Residue replacements in a nanobody against a Streptomyces tetratricopeptide repeat protein

Target, a Streptomyces tetratricopeptide repeat protein or one domain of it: MALRHRAHYLSEIGDLAGAVEVSEQLLADRLRVLGEDHPQVLTTRHNLANLRGRAGDAAGAAEALERLVPDMERVHGADFICTVLSRRAAVRWREEADGTSQGTE

Starting nanobody, numbered sequentially along the chain: EVQLVESGGGLVQAGESLRLSCAASGSIADIYFMGWYRQPPGKQREGVAAINSGGDIVYAESVKGRFAISKANAKNTVYLQMNSLRPEDTAVYYCKVESSDGEYWGQGTQVTVSS

Folding the sequences together gives this model.
Amino acid sequence: MALRHRAHYLSEIGDLAGAVEVSEQLLADRLRVLGEDHPQVLTTRHNLANLRGRAGDAAGAAEALERLVPDMERVHGADFICTVLSRRAAVRWREEADGTSQGTE
Amino acid sequence: EVQLVESGGGLVQAGESLRLSCAASGSIADIYFMGWYRQPPGKQREGVAAINSGGDIVYAESVKGRFAISKANAKNTVYLQMNSLRPEDTAVYYCKVESSDGEYWGQGTQVTVSS
């Protein structure tokens, strides 16, 4: 079973820690084969960050996405979709990590 | 194996509405986003709207307030409601799914808006 299908399956049955572990292996493999600036590597970094947030590490997810956005901008250029979606995901996880950014709790 | 099927295109007059739909005919793992691109006559393909698994949405500035993207989670289907259509919206509209193993595209559906 391909790693991407295994990560998806683990996520669907609620094993988010397992999904993160498999997705880390997927990222390592893709970095080696495709290089750090390949669009598929950037998408893998995004999806892994989202999985970490879903697994309870909102701060780690936010940090990873905040670091990813400049790379998305550089690689995708005028095709804004990947960059803007990753930036919005970064904001969403940062707000989750901080509770409410206005300090309501 | 995996096919994206668009529907809902056609010929309409300026000011009218169309609703595009795109359904995946297989399982796509590890999706980043589903969305719509368009290619106007003689121009490069451009992004229109997209929605990711977390529910984040993006629109091109030229369509904000007129177009709305949504998805049906249980059906791997994405929709584009296109209101207040203008002649400059004339294009072939393509459904796209971006995943960690690459991108998937539909065959395109023609939208023509006459004045």

All structures and outcomes here are computed predictions, not measurements.

Step 1 changes binder aspartate 30, phenylalanine 33 and serine 53 to tyrosine, and tyrosine 59 to tryptophan. Asp30 hydrogen-bonds to target Asn47, and Phe33 rests against target Ile81, Cys82 and Leu85; the other two make little contact. Predicted binding deteriorates sharply versus the parent, the best design so far. No reliable placement emerges, so the cause is unclear.

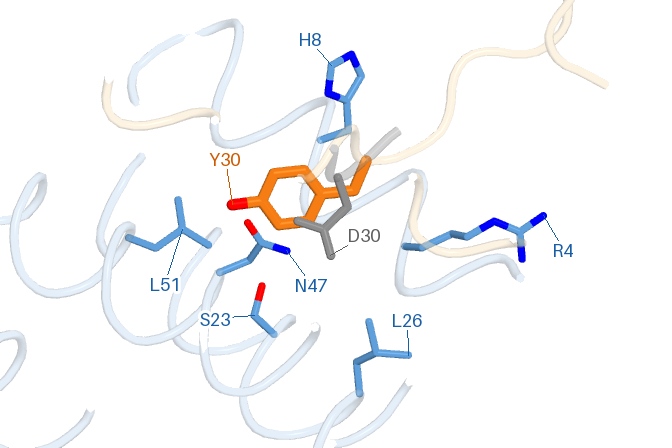
Aspartate 30 to tyrosine near target His8 and Asn47, with the old side chain gray, the new one orange and target residues blue. Throughout, dashed lines are the polar contacts of just the one model drawn; only those that persist from model to model count as bonds in the text.

Step 2 changes phenylalanine 33 to lysine and glycine 102, which grazes target Gln40, to aspartate. Predicted affinity comes out far behind the parent's. The binder finds no dependable position, possibly because a charge suits Phe33's nonpolar surroundings poorly.

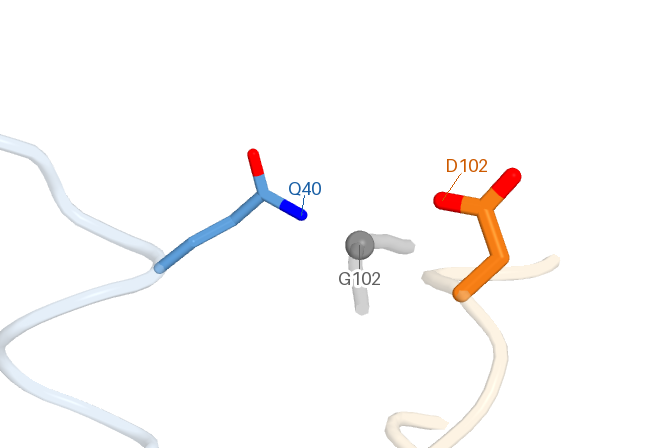
Glycine 102 to aspartate near target Gln40, laid onto the parent's pose.

Step 3 changes aspartate 30 to glycine, tyrosine 32 to aspartate, valine 58 to isoleucine and serine 100 to lysine. On the target, Asp30 bonds to Asn47, Tyr32 to Cys82 and Ser86, and Ser100 to Arg30, while Val58 meets Phe80, Ile81, Val84 and Leu85. The binder ends up much weaker in the prediction. It docks differently, with Ile58 against target Thr43, His46, Cys82 and Leu85. The other new residues hold no steady contact, which may explain the loss.

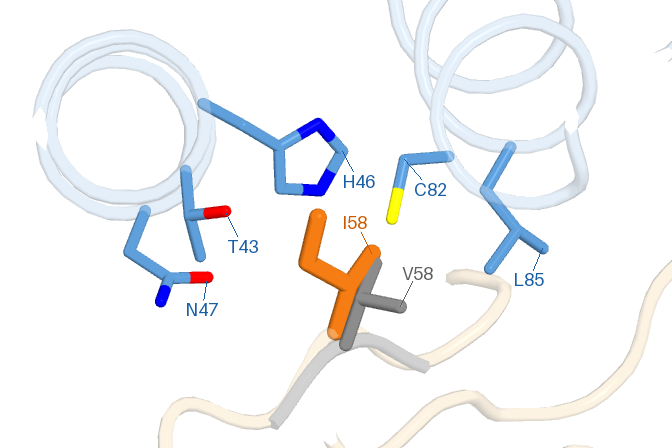
Valine 58 to isoleucine near target Thr43, His46 and Leu85, with the parent laid onto the new pose.

Step 4 changes phenylalanine 33, still against target Ile81, Cys82 and Leu85, to leucine, and aspartate 101, salt-bridged to target Arg4, to phenylalanine. Computed binding falls steeply versus the parent. The placement is uncertain; removing the charge pair may contribute.

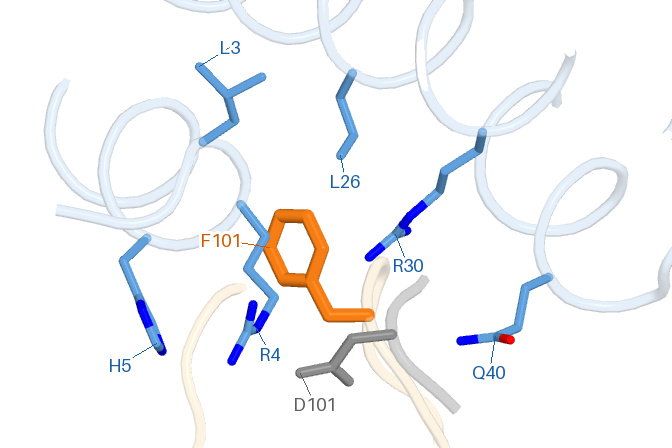
Aspartate 101 to phenylalanine near target Arg4 and Gln40, laid onto the parent's pose.

Step 5 changes asparagine 52, which leans on target Leu85, to aspartate, and serine 100, which contacts target Arg30 and Thr44, to glutamate. Predicted affinity comes out ahead, and this variant becomes the parent. Asp52 keeps Leu85 and adds hydrogen bonds to target His46 and Asn50. Glu100 reaches target Leu26 and retains a backbone bond to Arg30, while binder Ser53 now bonds to target Asn47. A carboxylate accepts hydrogen bonds well, so the new polar network plausibly helps, though neither replacement is tested alone.

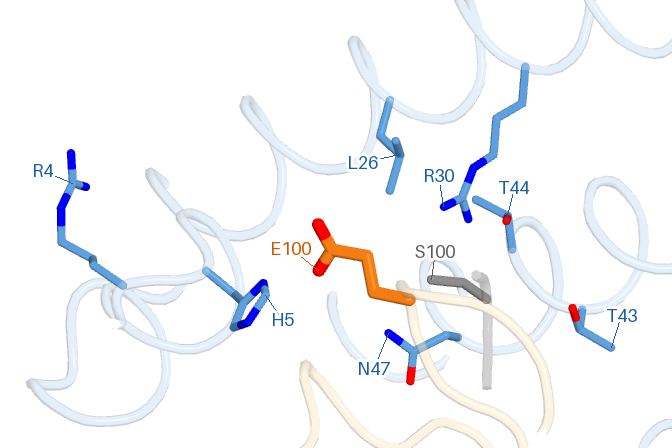
Serine 100 to glutamate near target Leu26 and Arg30.

Step 6 changes only phenylalanine 33, now nestled among target Thr43, His46, Cys82 and Leu85, to leucine. The result is a weaker predicted binder. Leu33 retains just Leu85, and binder Ala50 loses target Ile81. Leucine's shape seems to fill this site poorly.

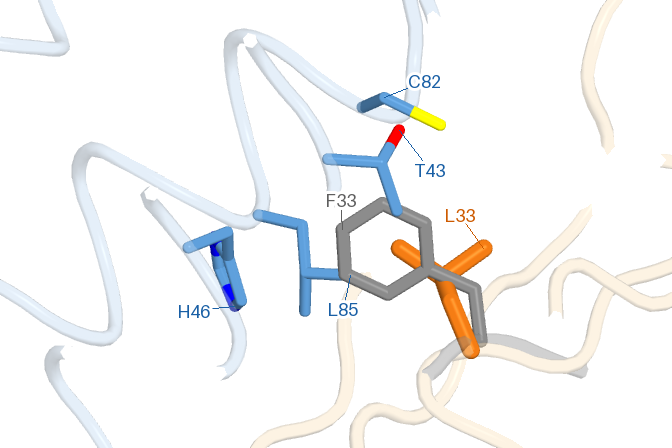
Phenylalanine 33 to leucine among target Thr43, His46, Cys82 and Leu85.

Step 7 changes alanine 29 to threonine, glycine 54 to arginine, aspartate 56 to glutamate and aspartate 101 to glycine. Only Asp56 is well engaged, lying against target Arg88 and Ala89 and salt-bridging Arg92. Modelled binding deteriorates greatly. The binder shifts, Glu56 pairs with Arg88 instead, and Arg54 sits beside the like charge of target Arg92. That repulsion and the loss of binder Asp52's hydrogen bonds probably outweigh new contacts elsewhere.

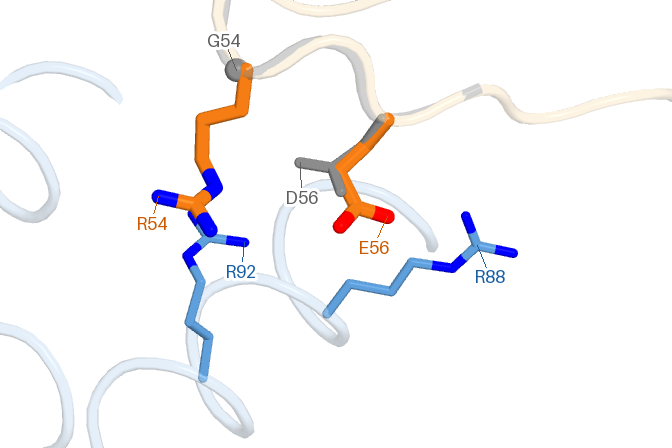
Aspartate 56 to glutamate and glycine 54 to arginine near target Arg88 and Arg92, with the parent laid onto the new pose.

Step 8 changes aspartate 56, the partner of target Arg92, to glutamate alone. Predicted affinity trails the parent's by a wide margin. Glu56 salt-bridges both target Arg88 and Arg92 and touches Leu85, but gives up its snug contact with Ala89 and Arg92. The shorter acid may fit better, although the contacts hardly explain so large a drop.

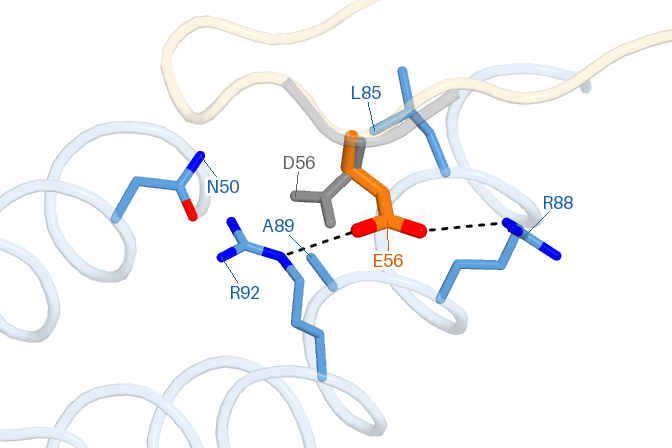
Aspartate 56 to glutamate near target Arg88, Ala89 and Arg92.

Step 9 changes tyrosine 32 to phenylalanine, alanine 50 to proline, aspartate 52 to serine and valine 58 to threonine. On the target, Tyr32 bonds to Arg30, Asp52 bonds to His46 and Asn50, and Ala50 and Val58 meet the patch around Ile81. The binder is expected to be far weaker. No trustworthy arrangement appears; lost hydrogen bonds or a proline disturbing the binder's strand could be responsible.

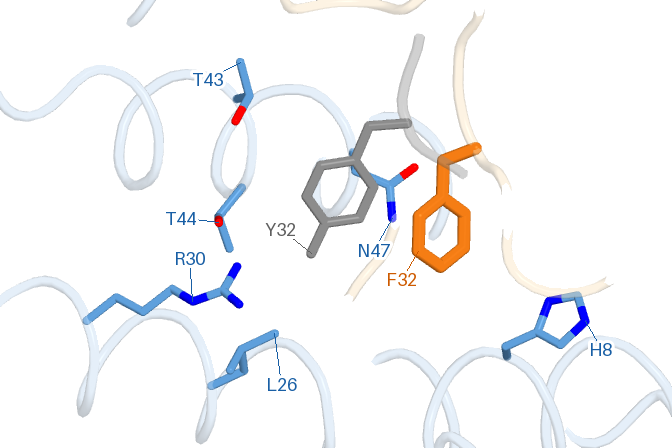
Tyrosine 32 to phenylalanine near target Arg30, Thr43 and Asn47, laid onto the parent's pose.

Step 10 changes glutamate 98, which lies against target Thr43, to phenylalanine. Predicted binding declines versus the parent. The ring touches the same threonine and gains no partner, so the contacts leave the decline unexplained.

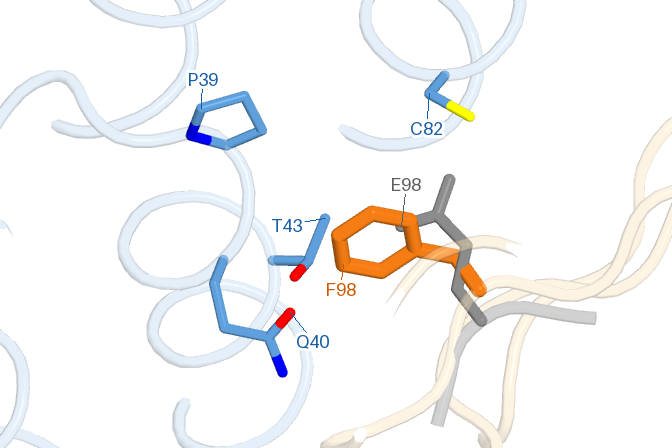
Glutamate 98 to phenylalanine beside target Thr43.

Step 11 changes aspartate 30 to glutamine, tyrosine 32 to histidine, aspartate 56 to tryptophan and aspartate 101 to histidine. These residues respectively touch target His8, bond to Arg30, pair with Arg92 and skim Gln40. Computed affinity comes out far behind. The model cannot place the binder reliably, perhaps because so many acids are withdrawn from an arginine-rich surface.

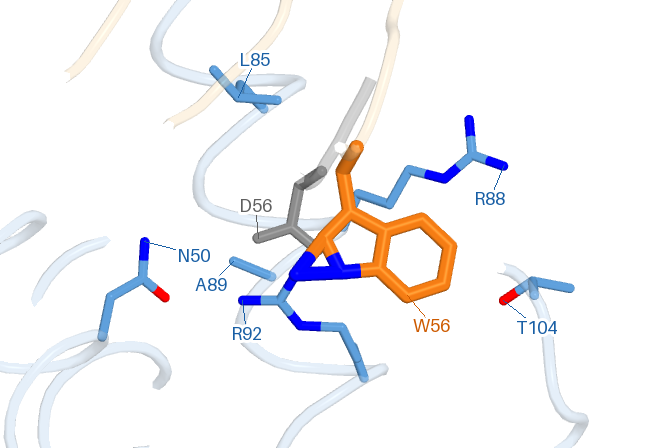
Aspartate 56 to tryptophan near target Arg88 and Arg92.

Step 12 changes tyrosine 32 to aspartate, serine 53 to tryptophan, glycine 54 to tyrosine and aspartate 56 to tryptophan. Tyr32 and Ser53 both contact target Asn47, Gly54 lies near target Asn50, and Asp56 pairs with target Arg92. The variant is a much weaker binder in the model. In a shifted pose, Asp32 pairs with target Arg4, Trp53 reaches target His8, and Tyr54 meets target Leu51 and Arg54. These gains apparently cannot repay the lost Arg92 salt bridge and binder Asp52's bond to Asn50.

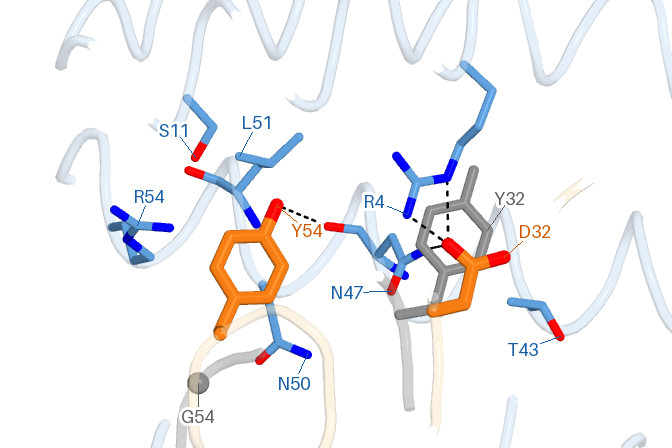
Tyrosine 32 to aspartate and glycine 54 to tyrosine near target Arg4, Asn47 and Leu51.

Step 13 changes aspartate 52, bonded to target His46 and Asn50, back to asparagine, and glycine 102, at the edge of target Gln40, to serine. Predicted binding drops heavily. The pose moves, Asn52 keeps only target Leu85, and binder Ser53 loses target Asn47. Ser102 remains peripheral, which points to the missing carboxylate without isolating it.

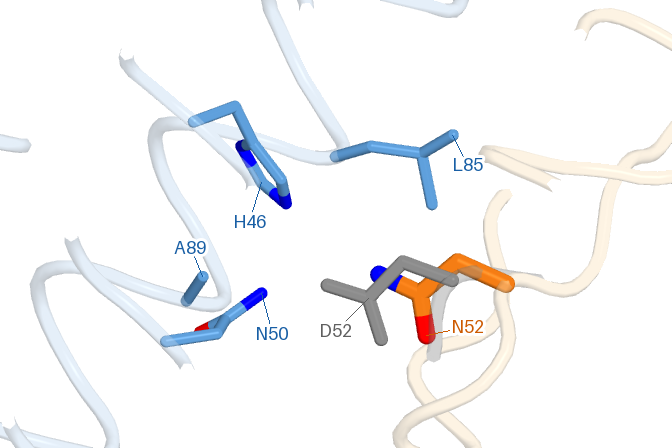
Aspartate 52 to asparagine near target His46, Asn50 and Leu85.

Step 14 changes phenylalanine 33, among target Thr43, His46, Cys82 and Leu85, to isoleucine. Modelled affinity comes out ahead, making this the parent. Ile33 holds His46, Cys82 and Leu85, whereas leucine held only Leu85. Both variants loosen binder Ala50 from target Ile81, so the difference likely lies in shape: isoleucine branches closer to the backbone and may sit more snugly. Why it beats phenylalanine is not evident from the contacts.

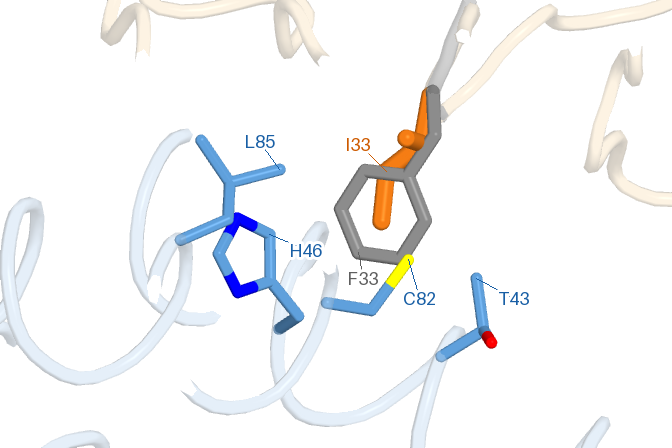
Phenylalanine 33 to isoleucine among target His46, Cys82 and Leu85.

Step 15 changes alanine 29 to isoleucine, alanine 50 to proline, aspartate 52 to asparagine and isoleucine 57 to leucine. Asp52 bonds to target His46 and Asn50, while the others only brush the target. The binder ends up far weaker by prediction. It shifts, and Ile29, Pro50 and Leu57 engage target His8, Ile81 and Arg88 respectively. However, Asn52 loses Asn50 and binder Ile33 leaves His46, suggesting that these central contacts matter more.

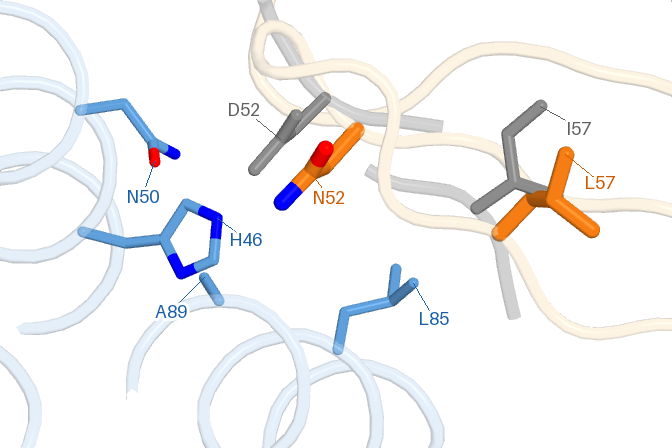
Aspartate 52 to asparagine and isoleucine 57 to leucine, with target His46, Asn50 and Leu85.

Step 16 changes alanine 29 to serine, tyrosine 32 to leucine, valine 58 to glycine and glutamate 100 to serine. Ala29 is peripheral; on the target, Tyr32 covers Thr43, Thr44 and Asn47, Val58 meets Ile81, Val84, Leu85 and Arg88, and Glu100 holds Leu26 and Arg30. Expected binding worsens greatly. Ser29 bonds to target His8 and Ser100 turns to target Arg4, but Leu32 keeps only Asn47, Gly58 scarcely reaches its patch, and binder Ile33 loses target His46 and Cys82. Thinner packing is a likely cause.

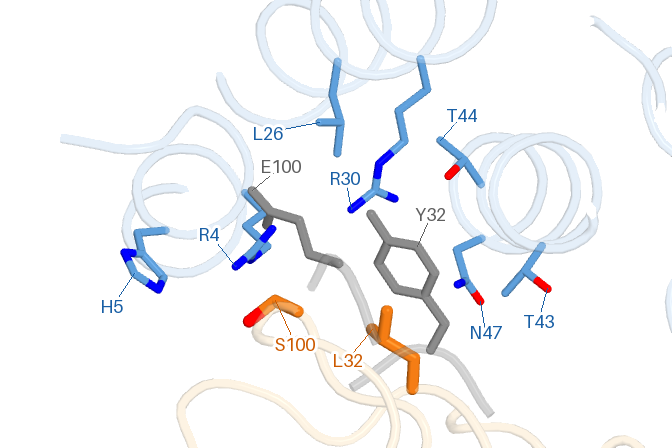
Glutamate 100 to serine and tyrosine 32 to leucine near target Arg4, Arg30 and Asn47.

Step 17 changes aspartate 30 to proline, valine 58 to alanine, glutamate 98 to aspartate and glutamate 100 to leucine. On the target, Asp30 bonds to His8, Val58 covers the Ile81 patch, Glu98 bonds to Thr43, and Glu100 holds Leu26 and Arg30. Predicted affinity comes out ahead of the parent's, and the variant is kept. The binder shifts, bringing Pro30 against target Ser11, while Ala58 retains target Ile81, Val84 and Leu85. Asp98 and Leu100 both reach target Asn47, and the backbone bond to Arg30 survives. Binder Tyr32 lets go, but binder Ser27 now bonds to target His8 and Glu12. The reseated loops probably account for the gain, with no single replacement separable.

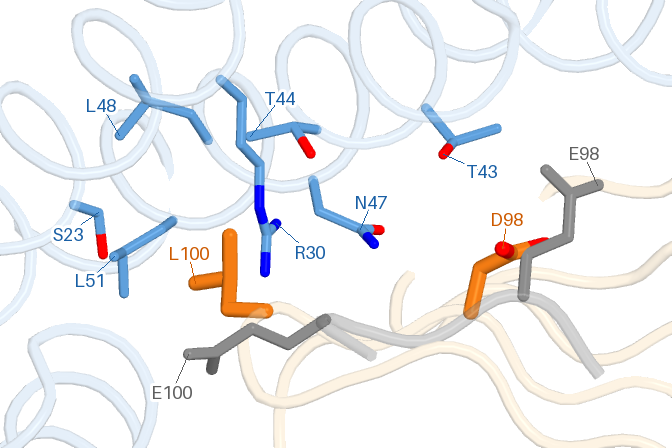
Glutamate 100 to leucine and glutamate 98 to aspartate near target Arg30, Thr43 and Asn47.

This variant is the best overall, predicted to bind far better than the start. It carries Pro30, Ile33, Asp52, Ala58, Asp98 and Leu100.

Final nanobody: EVQLVESGGGLVQAGESLRLSCAASGSIAPIYIMGWYRQPPGKQREGVAAIDSGGDIAYAESVKGRFAISKANAKNTVYLQMNSLRPEDTAVYYCKVDSLDGEYWGQGTQVTVSS

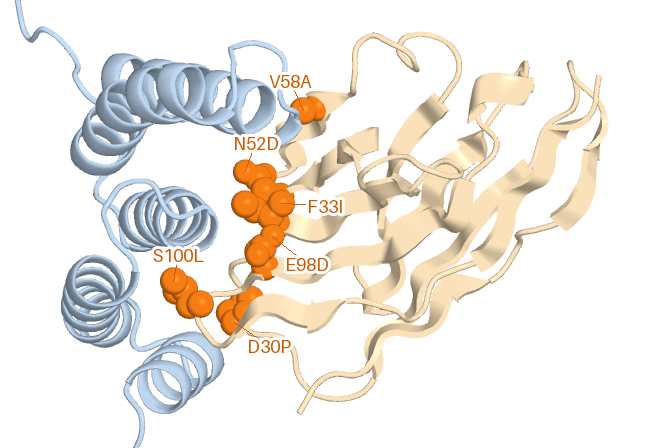
The whole final complex, with the target pale blue, the binder pale orange and side chains that differ from the start as orange spheres.

The predictions favor compact side chains fitted to this target's helices. Binder position 33 does best with isoleucine against target His46 and Leu85, and position 58 accepts a small nonpolar residue against target Ile81, Val84 and Leu85. Aspartate is favored at 56, paired with target Arg92, and probably at 52, bonded to target His46 and Asn50. Binder residues 27 to 31 cover the stretch from target His8 and Glu12 to Leu51, while Asp98 and Leu100 meet target Thr43, Asn47 and Arg30. The bond to Arg30 uses the backbone and needs no acid.

The clearest things to avoid, by prediction, are leucine at binder position 33, glutamate at 56 and phenylalanine at 98. Positive charge near the target's arginines, glycine at 58 and clusters of new aromatic rings also look unfavorable, though they appear only alongside other replacements.